# Side-chain chemistry at the interface of a minibinder and a bacterial PIN domain protein

A protein surface that mixes exposed nonpolar side chains with charged ones sets a binder two tasks: it must shield the former from water while leaving the latter solvated or suitably paired. The site examined here, on a bacterial PIN domain protein, posed this problem to a helical minibinder of 92 residues.

Target sequence: MVRKVYIDTSVVGGYFDEEFEFWTKIFFDAVKKGEFKIVISELLTKELKFAPAKIGSFLDGVSEEHKLYVELDQKTEELARSYVNNGIVGIKSLADCRHIATATVNQIEILTSWNFKHIVNLNKIHLYNGINLQNGYRTIEIRTPREIVNYEN

Starting binder sequence: SPMYDFLEHFHRFFINGGDYKKILKKVGNKKKLDAKLNELVMKYANDDSLSNDEKLEKAKDKIVEYFKSIDFELDDEAIEKIILMLKEFLSQ

This is the structural model for those sequences.
């Protein structure tokens, strides 16, 4: 079974960012070889619509067989807002919470991101997963693209 | 809020395009940029005598005019995306 990996906007932007491009390119090469399927949320699609064309059209170069699409529903919005209401991050970071909640509600095993401040943050990961369990969801693995591509098969 | 979403899309576009720091130098800081964009957009968004198309065109023209006045000329892609951001904002 091909492993599913939820991506946020920072992963797409990381392909073109000098700081993150080395590992991000390796990650997308693995996707294109069929080693992973990327999970694309409705929220990501919306965020990419307003990005520069180079970034916004990047995923068009990934074959549809390597993509899965998920939508934002009421359960996801409720979970995202519970992260904010429990003080994990402020309301300005609700979009980040929606990414985590979308992956969680859709039972996606792994979320990958370059957002160290609000997503790939050890203390916050523990808190997100605490709220996930409290609300009857599974825990989610939150890792950088570097960590994912370095995982031994 | 719709205004926070507009500002976030605006910031993200120029951050990803590599011009954000240059813009902040010309404006002063992020707070001043946000205040100016809010002023230019809300002036027309709150004018009930205008259609949404008129609100969009007037706000877009003023944003382009403002950036030209601070010696930063928006290219065609930037203007296209600002139009899209304004359409999203006004549809709220």
């Amino acid at each position: 079974m091909v492993r599913k990996v939820y991506i946020d906007t920072s992963v797409v932007g990381g392909y073109f960012d000098e700081e993150f491009e080395f590992w991000t390119k390796i990650f997308f090469d693995a996707v294109k070889k069929g080693e992973f399927k990327i999970v694309i949320s409705e929220l990501l699609t919306k965020e990419l619509k307003f990005a520069p064309a180079k970034i916004g059209s990047f995923l068009d170069g990934v074959s549809e067989e390597h993509k899965l699409y998920v939508e934002l529903d009421q359960k996801t919005e409720e979970l995202a807002r519970s992260y904010v209401n429990n003080g994990i991050v402020g309301i300005k970071s609700l979009a980040d919470c929606r990414h985590i909640a979308t992956a969680t509600v859709n039972q996606i095993e792994i979320l990958t991101s370059w957002n160290f401040k609000h997503i790939v943050n050890l203390n916050k990961i523990h808190l997100y997963n605490g709220i996930n369990l409290q609300n009857g969801y599974r825990t989610i693995e939150i890792r950088t693209p570097r960590e994912i591509v370095n995982y031994e098969n | 809020s719709p205004m926070y979403d507009f500002l976030e899309h605006f910031h993200r576009f120029f951050i990803n395009g590599g011009d954000y720091k240059k813009i902040l130098k010309k404006v002063g800081n992020k707070k001043k940029l946000d205040a100016k964009l809010n002023e230019l957009v809300m002036k027309y968004a709150n004018d009930d005598s205008l259609s949404n198309d008129e609100k969009l065109e007037k706000a877009k023209d003023k944003i382009v005019e403002y950036f030209k006045s601070i010696d930063f000329e928006l290219d065609d892609e930037a203007i296209e995306k600002i139009i899209l951001m304004l359409k999203e904002f006004l549809s709220q």

All structures and changes in binding described here were computed, and none was measured. Each design was made from, and compared with, the best one so far, called the template.

## Helices 1 and 5 around target Phe50

The first design combined three replacements in the binder: phenylalanine 13 to methionine, leucine 84 to methionine and glutamate 88 to tryptophan. In the template, Phe13 of helix 1 rested on target Ala51 and Pro52, while Leu84 and Glu88 of helix 5 lay against target Phe50, with Glu88 also forming a salt bridge to target Lys46. The design ranked far worse. It could not be placed reliably on the target, and no single replacement could be blamed.

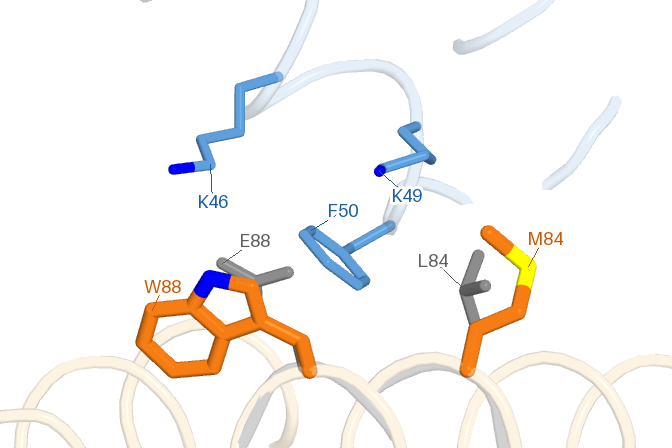
Glutamate 88 to tryptophan and leucine 84 to methionine, laid onto the template's pose near target Lys46, Lys49 and Phe50, with old side chains gray, new ones orange and target residues blue. The close-ups each come from a single predicted structure, whose polar contacts are dashed; the discussion ignores those that don't recur across predictions.

Changing glutamate 88 to aspartate alone shortened the side chain that met target Lys46 and Phe50. The replacement was computed to be neutral, and the template was retained. Asp88 kept both the salt bridge and the ring contact, suggesting that either acid could reach.

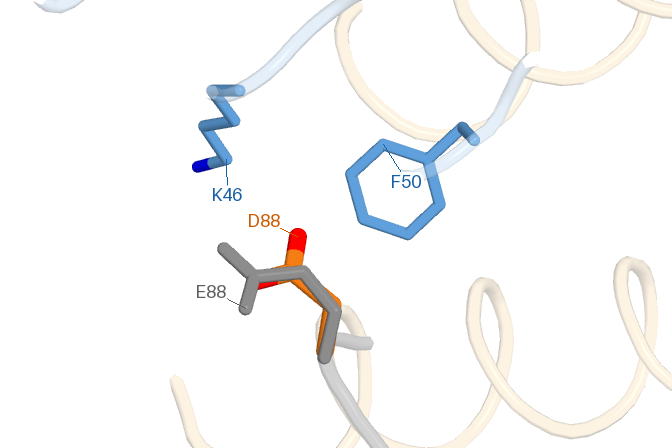
Glutamate 88 to aspartate, beside target Lys46 and Phe50.

The next design paired phenylalanine 13 to leucine, over target Ala51 and Pro52, with leucine 84 to tyrosine, against target Phe50. It was expected to be a much weaker binder. No dependable arrangement of the complex emerged; losing a flat ring at one position or crowding one into the other could have been responsible.

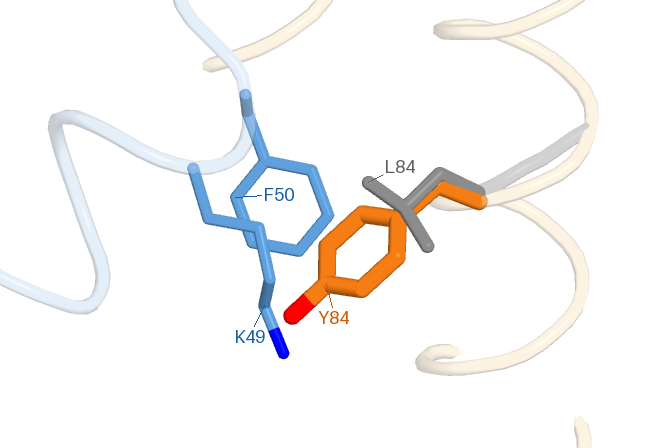
Leucine 84 to tyrosine, laid onto the template's pose near target Lys49 and Phe50.

Phenylalanine 13 to leucine was also combined with methionine 85 to glutamine, altering side chains that touched target Ala51 and Pro52, and target Phe50, respectively. The pair was computed to be strongly unfavorable, and the binding mode became uncertain. A polar amide would plausibly cover an aromatic ring less well than methionine, although its effect could not be separated from that of the leucine.

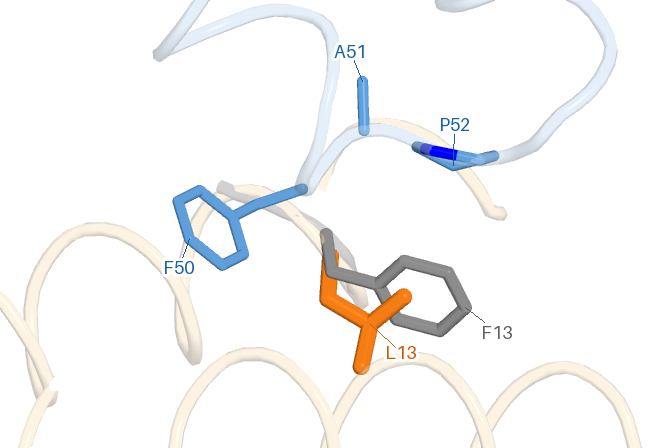
Phenylalanine 13 to leucine, superimposed on the template's pose at target Phe50, Ala51 and Pro52.

A single replacement, leucine 84 to alanine, reduced one of the neighbors of target Phe50 to a methyl group. This design ranked worse and had no well-defined position on the target. Alanine was probably too short to supply the nonpolar contact that leucine had made.

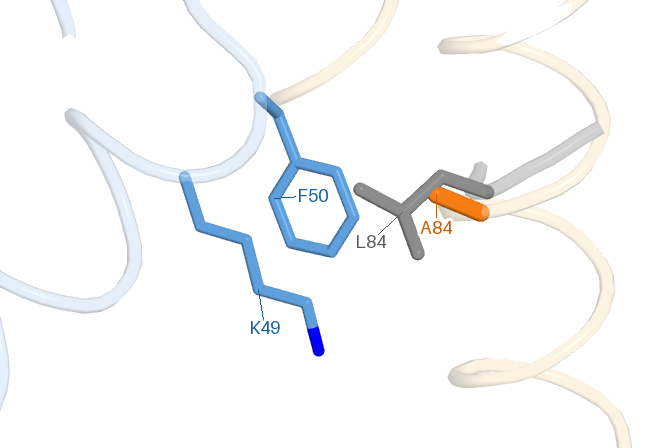
Leucine 84 to alanine, near target Lys49 and Phe50.

Tyrosine 44 to phenylalanine, at a helix 3 position without persistent target contact, accompanied glutamate 88 to aspartate beside target Lys46 and Phe50. The combination was predicted to be harmless, but offered no gain and was not kept. Phe44 stayed out of the interface, and Asp88 touched target Phe50 without its salt bridge, which hinted that this ion pair contributed little.

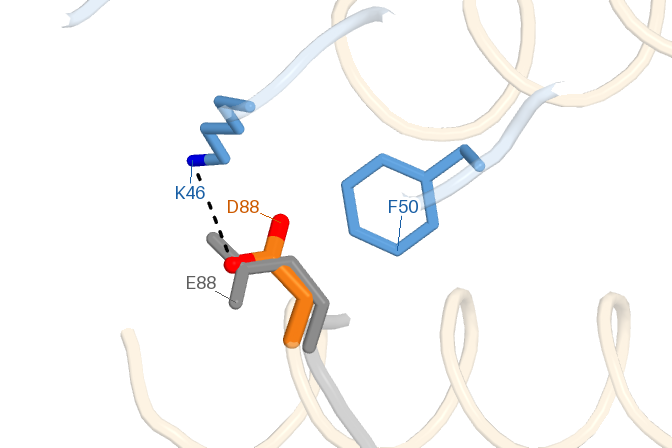
Glutamate 88 to aspartate, with target Lys46 and Phe50.

Another design changed lysine 81 to glutamate and methionine 85 to tyrosine. Both original residues contacted target Phe50, and Lys81 also hydrogen-bonded to the backbone of target Lys49 and Ala51. The replacements were predicted to be very harmful, leaving no trustworthy model of the complex. A carboxylate cannot donate hydrogen bonds to backbone carbonyls, which offered one explanation; the bulk of tyrosine offered another.

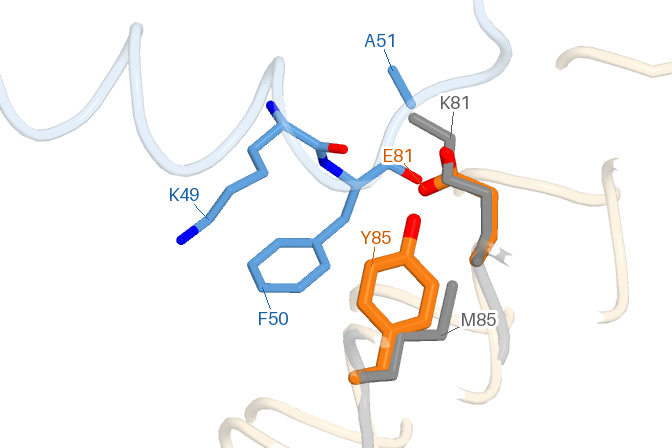
Lysine 81 to glutamate and methionine 85 to tyrosine, laid onto the template's pose by target Lys49, Phe50 and Ala51.

## Helix 1 and the surface near target Pro52

Histidine 9 to aspartate, asparagine 16 to tyrosine and lysine 81 to glutamine were introduced together. His9 had leaned on target Phe50, Asn16 had met target Pro52 and Ile55, and Lys81 had bonded to the target backbone on either side of Phe50. The design ranked far worse. Its placement was too uncertain to reveal new contacts, although a charge beside the ring or the loss of the lysine's ammonium group might have been costly.

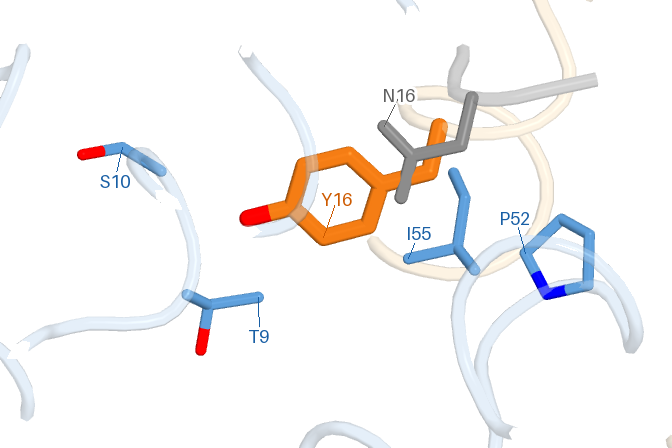
Asparagine 16 to tyrosine, near target Thr9, Ser10, Pro52 and Ile55.

The following design carried arginine 12 to glutamine and phenylalanine 13 to valine. Arg12 had formed a salt bridge with target Glu47, and Phe13 had covered target Ala51 and Pro52. A much weaker binder was expected from this pair, and no consistent docking was found. Removal of the charge, a smaller nonpolar surface or both may have accounted for the loss.

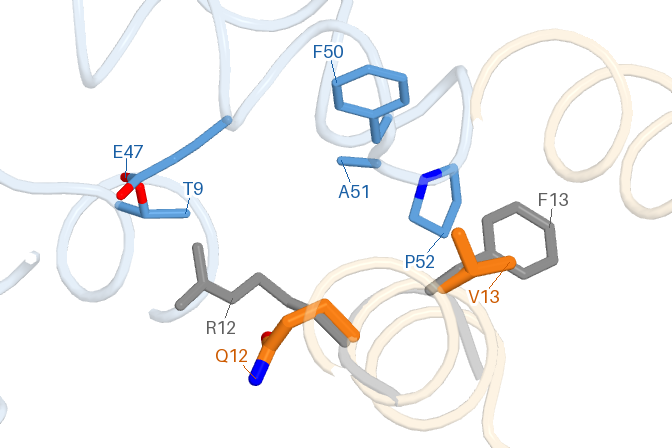
Phenylalanine 13 to valine and arginine 12 to glutamine, superimposed on the template's pose near target Glu47, Phe50, Ala51 and Pro52.

Asparagine 16 to tyrosine was then examined alone, at the position facing target Pro52 and Ile55. It was computed to be strongly favorable, and this design became the template. Tyr16 preserved those contacts and extended to target Thr9 and Gly13, while binder Arg12 settled against target Glu47. This largely nonpolar patch probably preferred a more hydrophobic partner than a small amide. The result also implicated the replacements at positions 9 and 81 in the earlier loss by a design containing Tyr16.

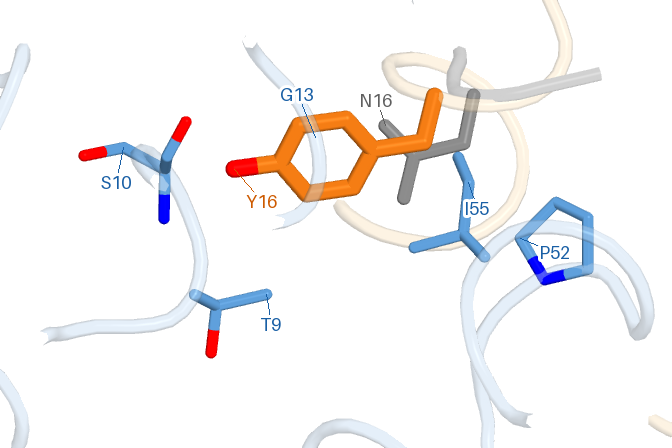
Asparagine 16 to tyrosine, among target Thr9, Ser10, Gly13, Pro52 and Ile55.

## Helix 3 and the charged periphery

On the Tyr16 template, lysine 30 to glutamate and lysine 31 to aspartate were joined by glutamate 88 to aspartate. Neither helix 3 lysine had made lasting contact with the target, whereas Glu88 had engaged target Lys46 and Phe50. The design ranked better, and all three replacements were carried forward.

Asp88 reproduced the glutamate's contacts, Glu30 remained clear of the target, and Asp31 grazed target Lys92. Elsewhere, binder Asp34 gained a salt bridge to that lysine and binder Tyr4 met target Ile91. Because Asp88 had previously been neutral, the gain plausibly came from making helix 3 more negative near a positive target residue, although the two charge reversals were not tested separately.

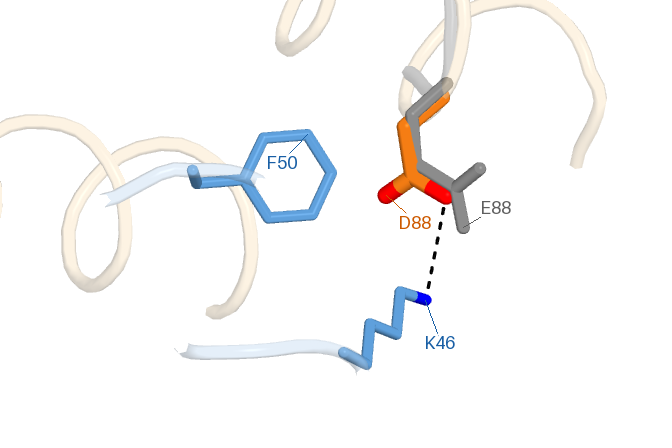
Glutamate 88 to aspartate, next to target Lys46 and Phe50.

## Both sides of the target segment from Lys49 to Pro52

Histidine 9 to aspartate and leucine 84 to glutamine altered side chains that approached target Phe50 from different helices. Together they were predicted to be very harmful. The binder's orientation could no longer be established, consistent with an aromatic ring being poorly accommodated between a carboxylate and an amide, both of which are costly to remove from water.

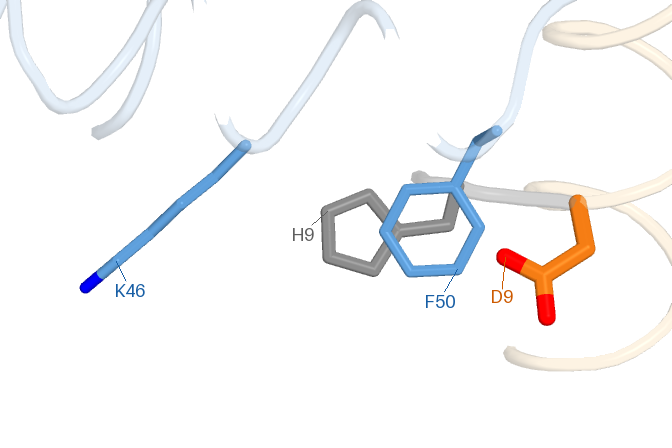
Histidine 9 to aspartate, near target Lys46 and Phe50.

Phenylalanine 13 to asparagine came with lysine 81 to leucine, exchanging the ring over target Ala51 and Pro52 and the hydrogen-bond donor to target Lys49 and Ala51. The design ranked far worse. Asn13 only brushed target Phe50, Ala51 and Pro52; Leu81 lay against the same residues but made no hydrogen bonds.

The surrounding contacts also shifted. Target Pro52 lost binder Tyr16 and gained binder Glu77, while target Asp96 paired with binder Arg12 but came close to the like charge of binder Glu8. The new contacts apparently could not compensate for those surrendered.

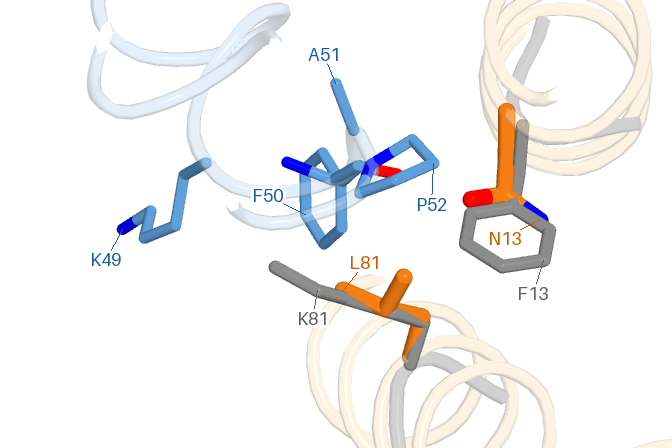
Lysine 81 to leucine and phenylalanine 13 to asparagine, around target Lys49, Phe50, Ala51 and Pro52.

Glutamate 8 to threonine was combined with tyrosine 16 to leucine. Glu8 had been in marginal contact with target Lys92 and Ala95. In this template, Tyr16 had touched target Thr9, Gly13, Pro52 and Ile55 and hydrogen-bonded to the backbone of target Ser10. The resulting design was expected to be a stronger binder and became the template.

Thr8 remained as peripheral as the glutamate, Leu16 contacted only target Pro52 and Ile55, and binder Glu77 came to rest against Pro52. These contacts did not readily explain the gain, and neither replacement could be credited alone. They did suggest that nonpolar character at position 16 mattered more than the tyrosine's reach or hydroxyl group.

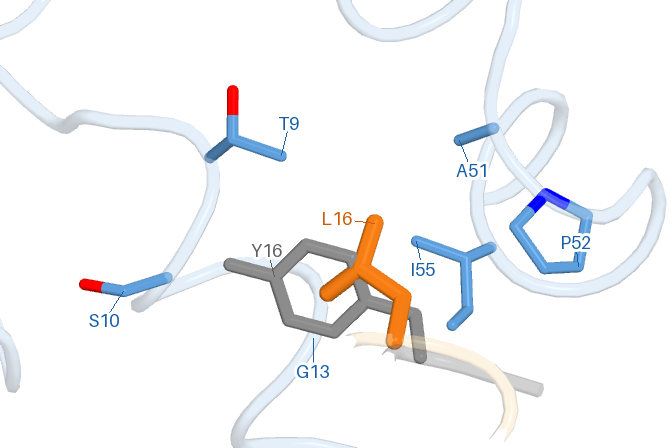
Tyrosine 16 to leucine, with target Thr9, Ser10, Gly13, Ala51, Pro52 and Ile55.

Methionine 85 to glutamate, made alone, changed another side chain bordering target Phe50. It was computed to be strongly unfavorable, and no credible bound geometry was obtained. The likely cause was the exchange of a flexible, hydrophobic thioether for a charge that would have to shed water beside the ring.

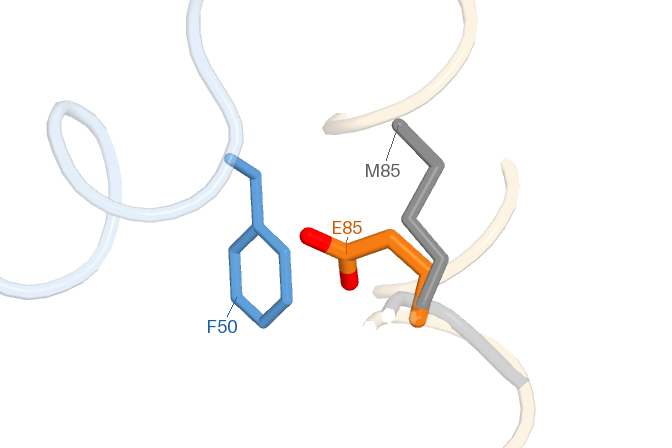
Methionine 85 to glutamate, laid onto the template's pose beside target Phe50.

## The length of helix 1 and the target loops

Tyrosine 4 to leucine, phenylalanine 13 to lysine and glycine 17 to tyrosine spanned helix 1. Tyr4 had lain against target Ile91 and Lys92, Phe13 had covered target Ala51 and Pro52, and Gly17 had just reached Pro52. The design ranked far worse.

Leu4 kept the tyrosine's partners and added target Leu94, and Tyr17 rested on target Pro52, but Lys13 scarcely reached target Phe50 and Pro52. Binder His9 gained contact with target Lys46, binder Arg12 left target Thr9 and paired with target Asp96, and binder Glu77 lost target Pro52. Loss of the Phe13 ring was a plausible cause, although it was not isolated.

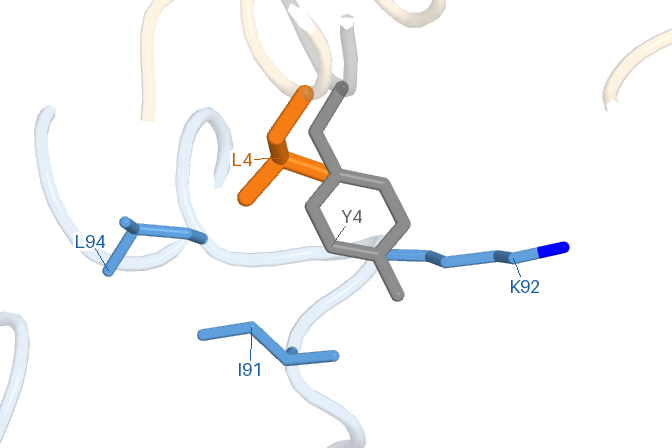
Tyrosine 4 to leucine, near target Ile91, Lys92 and Leu94.

## The interface as a whole

The best design overall was the template that differed from the start by Thr8, Leu16, Glu30, Asp31 and Asp88. It ranked far better than the starting binder, and its interface was predicted with confidence.

Final binder sequence: SPMYDFLTHFHRFFILGGDYKKILKKVGNEDKLDAKLNELVMKYANDDSLSNDEKLEKAKDKIVEYFKSIDFELDDEAIEKIILMLKDFLSQ

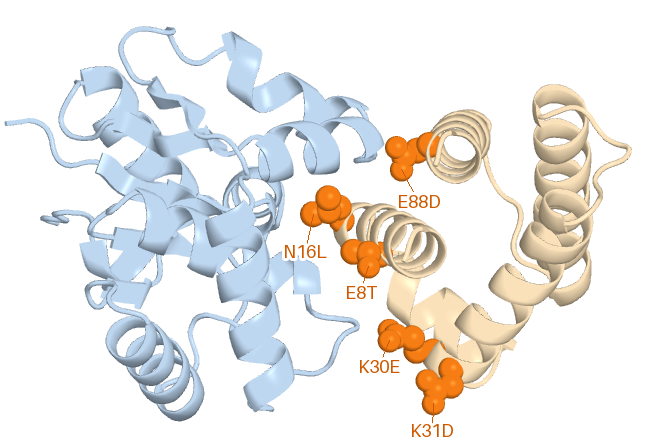
The whole final complex, with the target pale blue, the binder pale orange and the side chains that differ from the start shown as orange spheres.

The predictions favored a binder that enclosed target Phe50 with His9, Lys81, Leu84 and Met85. Single replacements gave the clearest evidence, supporting a substantial nonpolar side chain at position 84 and an uncharged, hydrophobic one at 85. Also favored were Phe13 over target Ala51 and Pro52, and Lys81 as a donor to the target backbone. Every design that altered binder position 9, 12, 13 or 81 ranked far worse, although each carried other replacements too. At position 16, tyrosine or leucine was preferred to asparagine as a cover for target Pro52 and Ile55.

Around this center, the favored designs had complementary charges: binder Arg12 opposite target Glu47, binder Asp31 and Asp34 opposite target Lys92, and either acid at position 88 near target Lys46. The predictions argued against acids or amides in place of the side chains enclosing target Phe50, against shortening binder Leu84, and against giving up the Phe13 ring or the Lys81 hydrogen bonds in return for contacts elsewhere.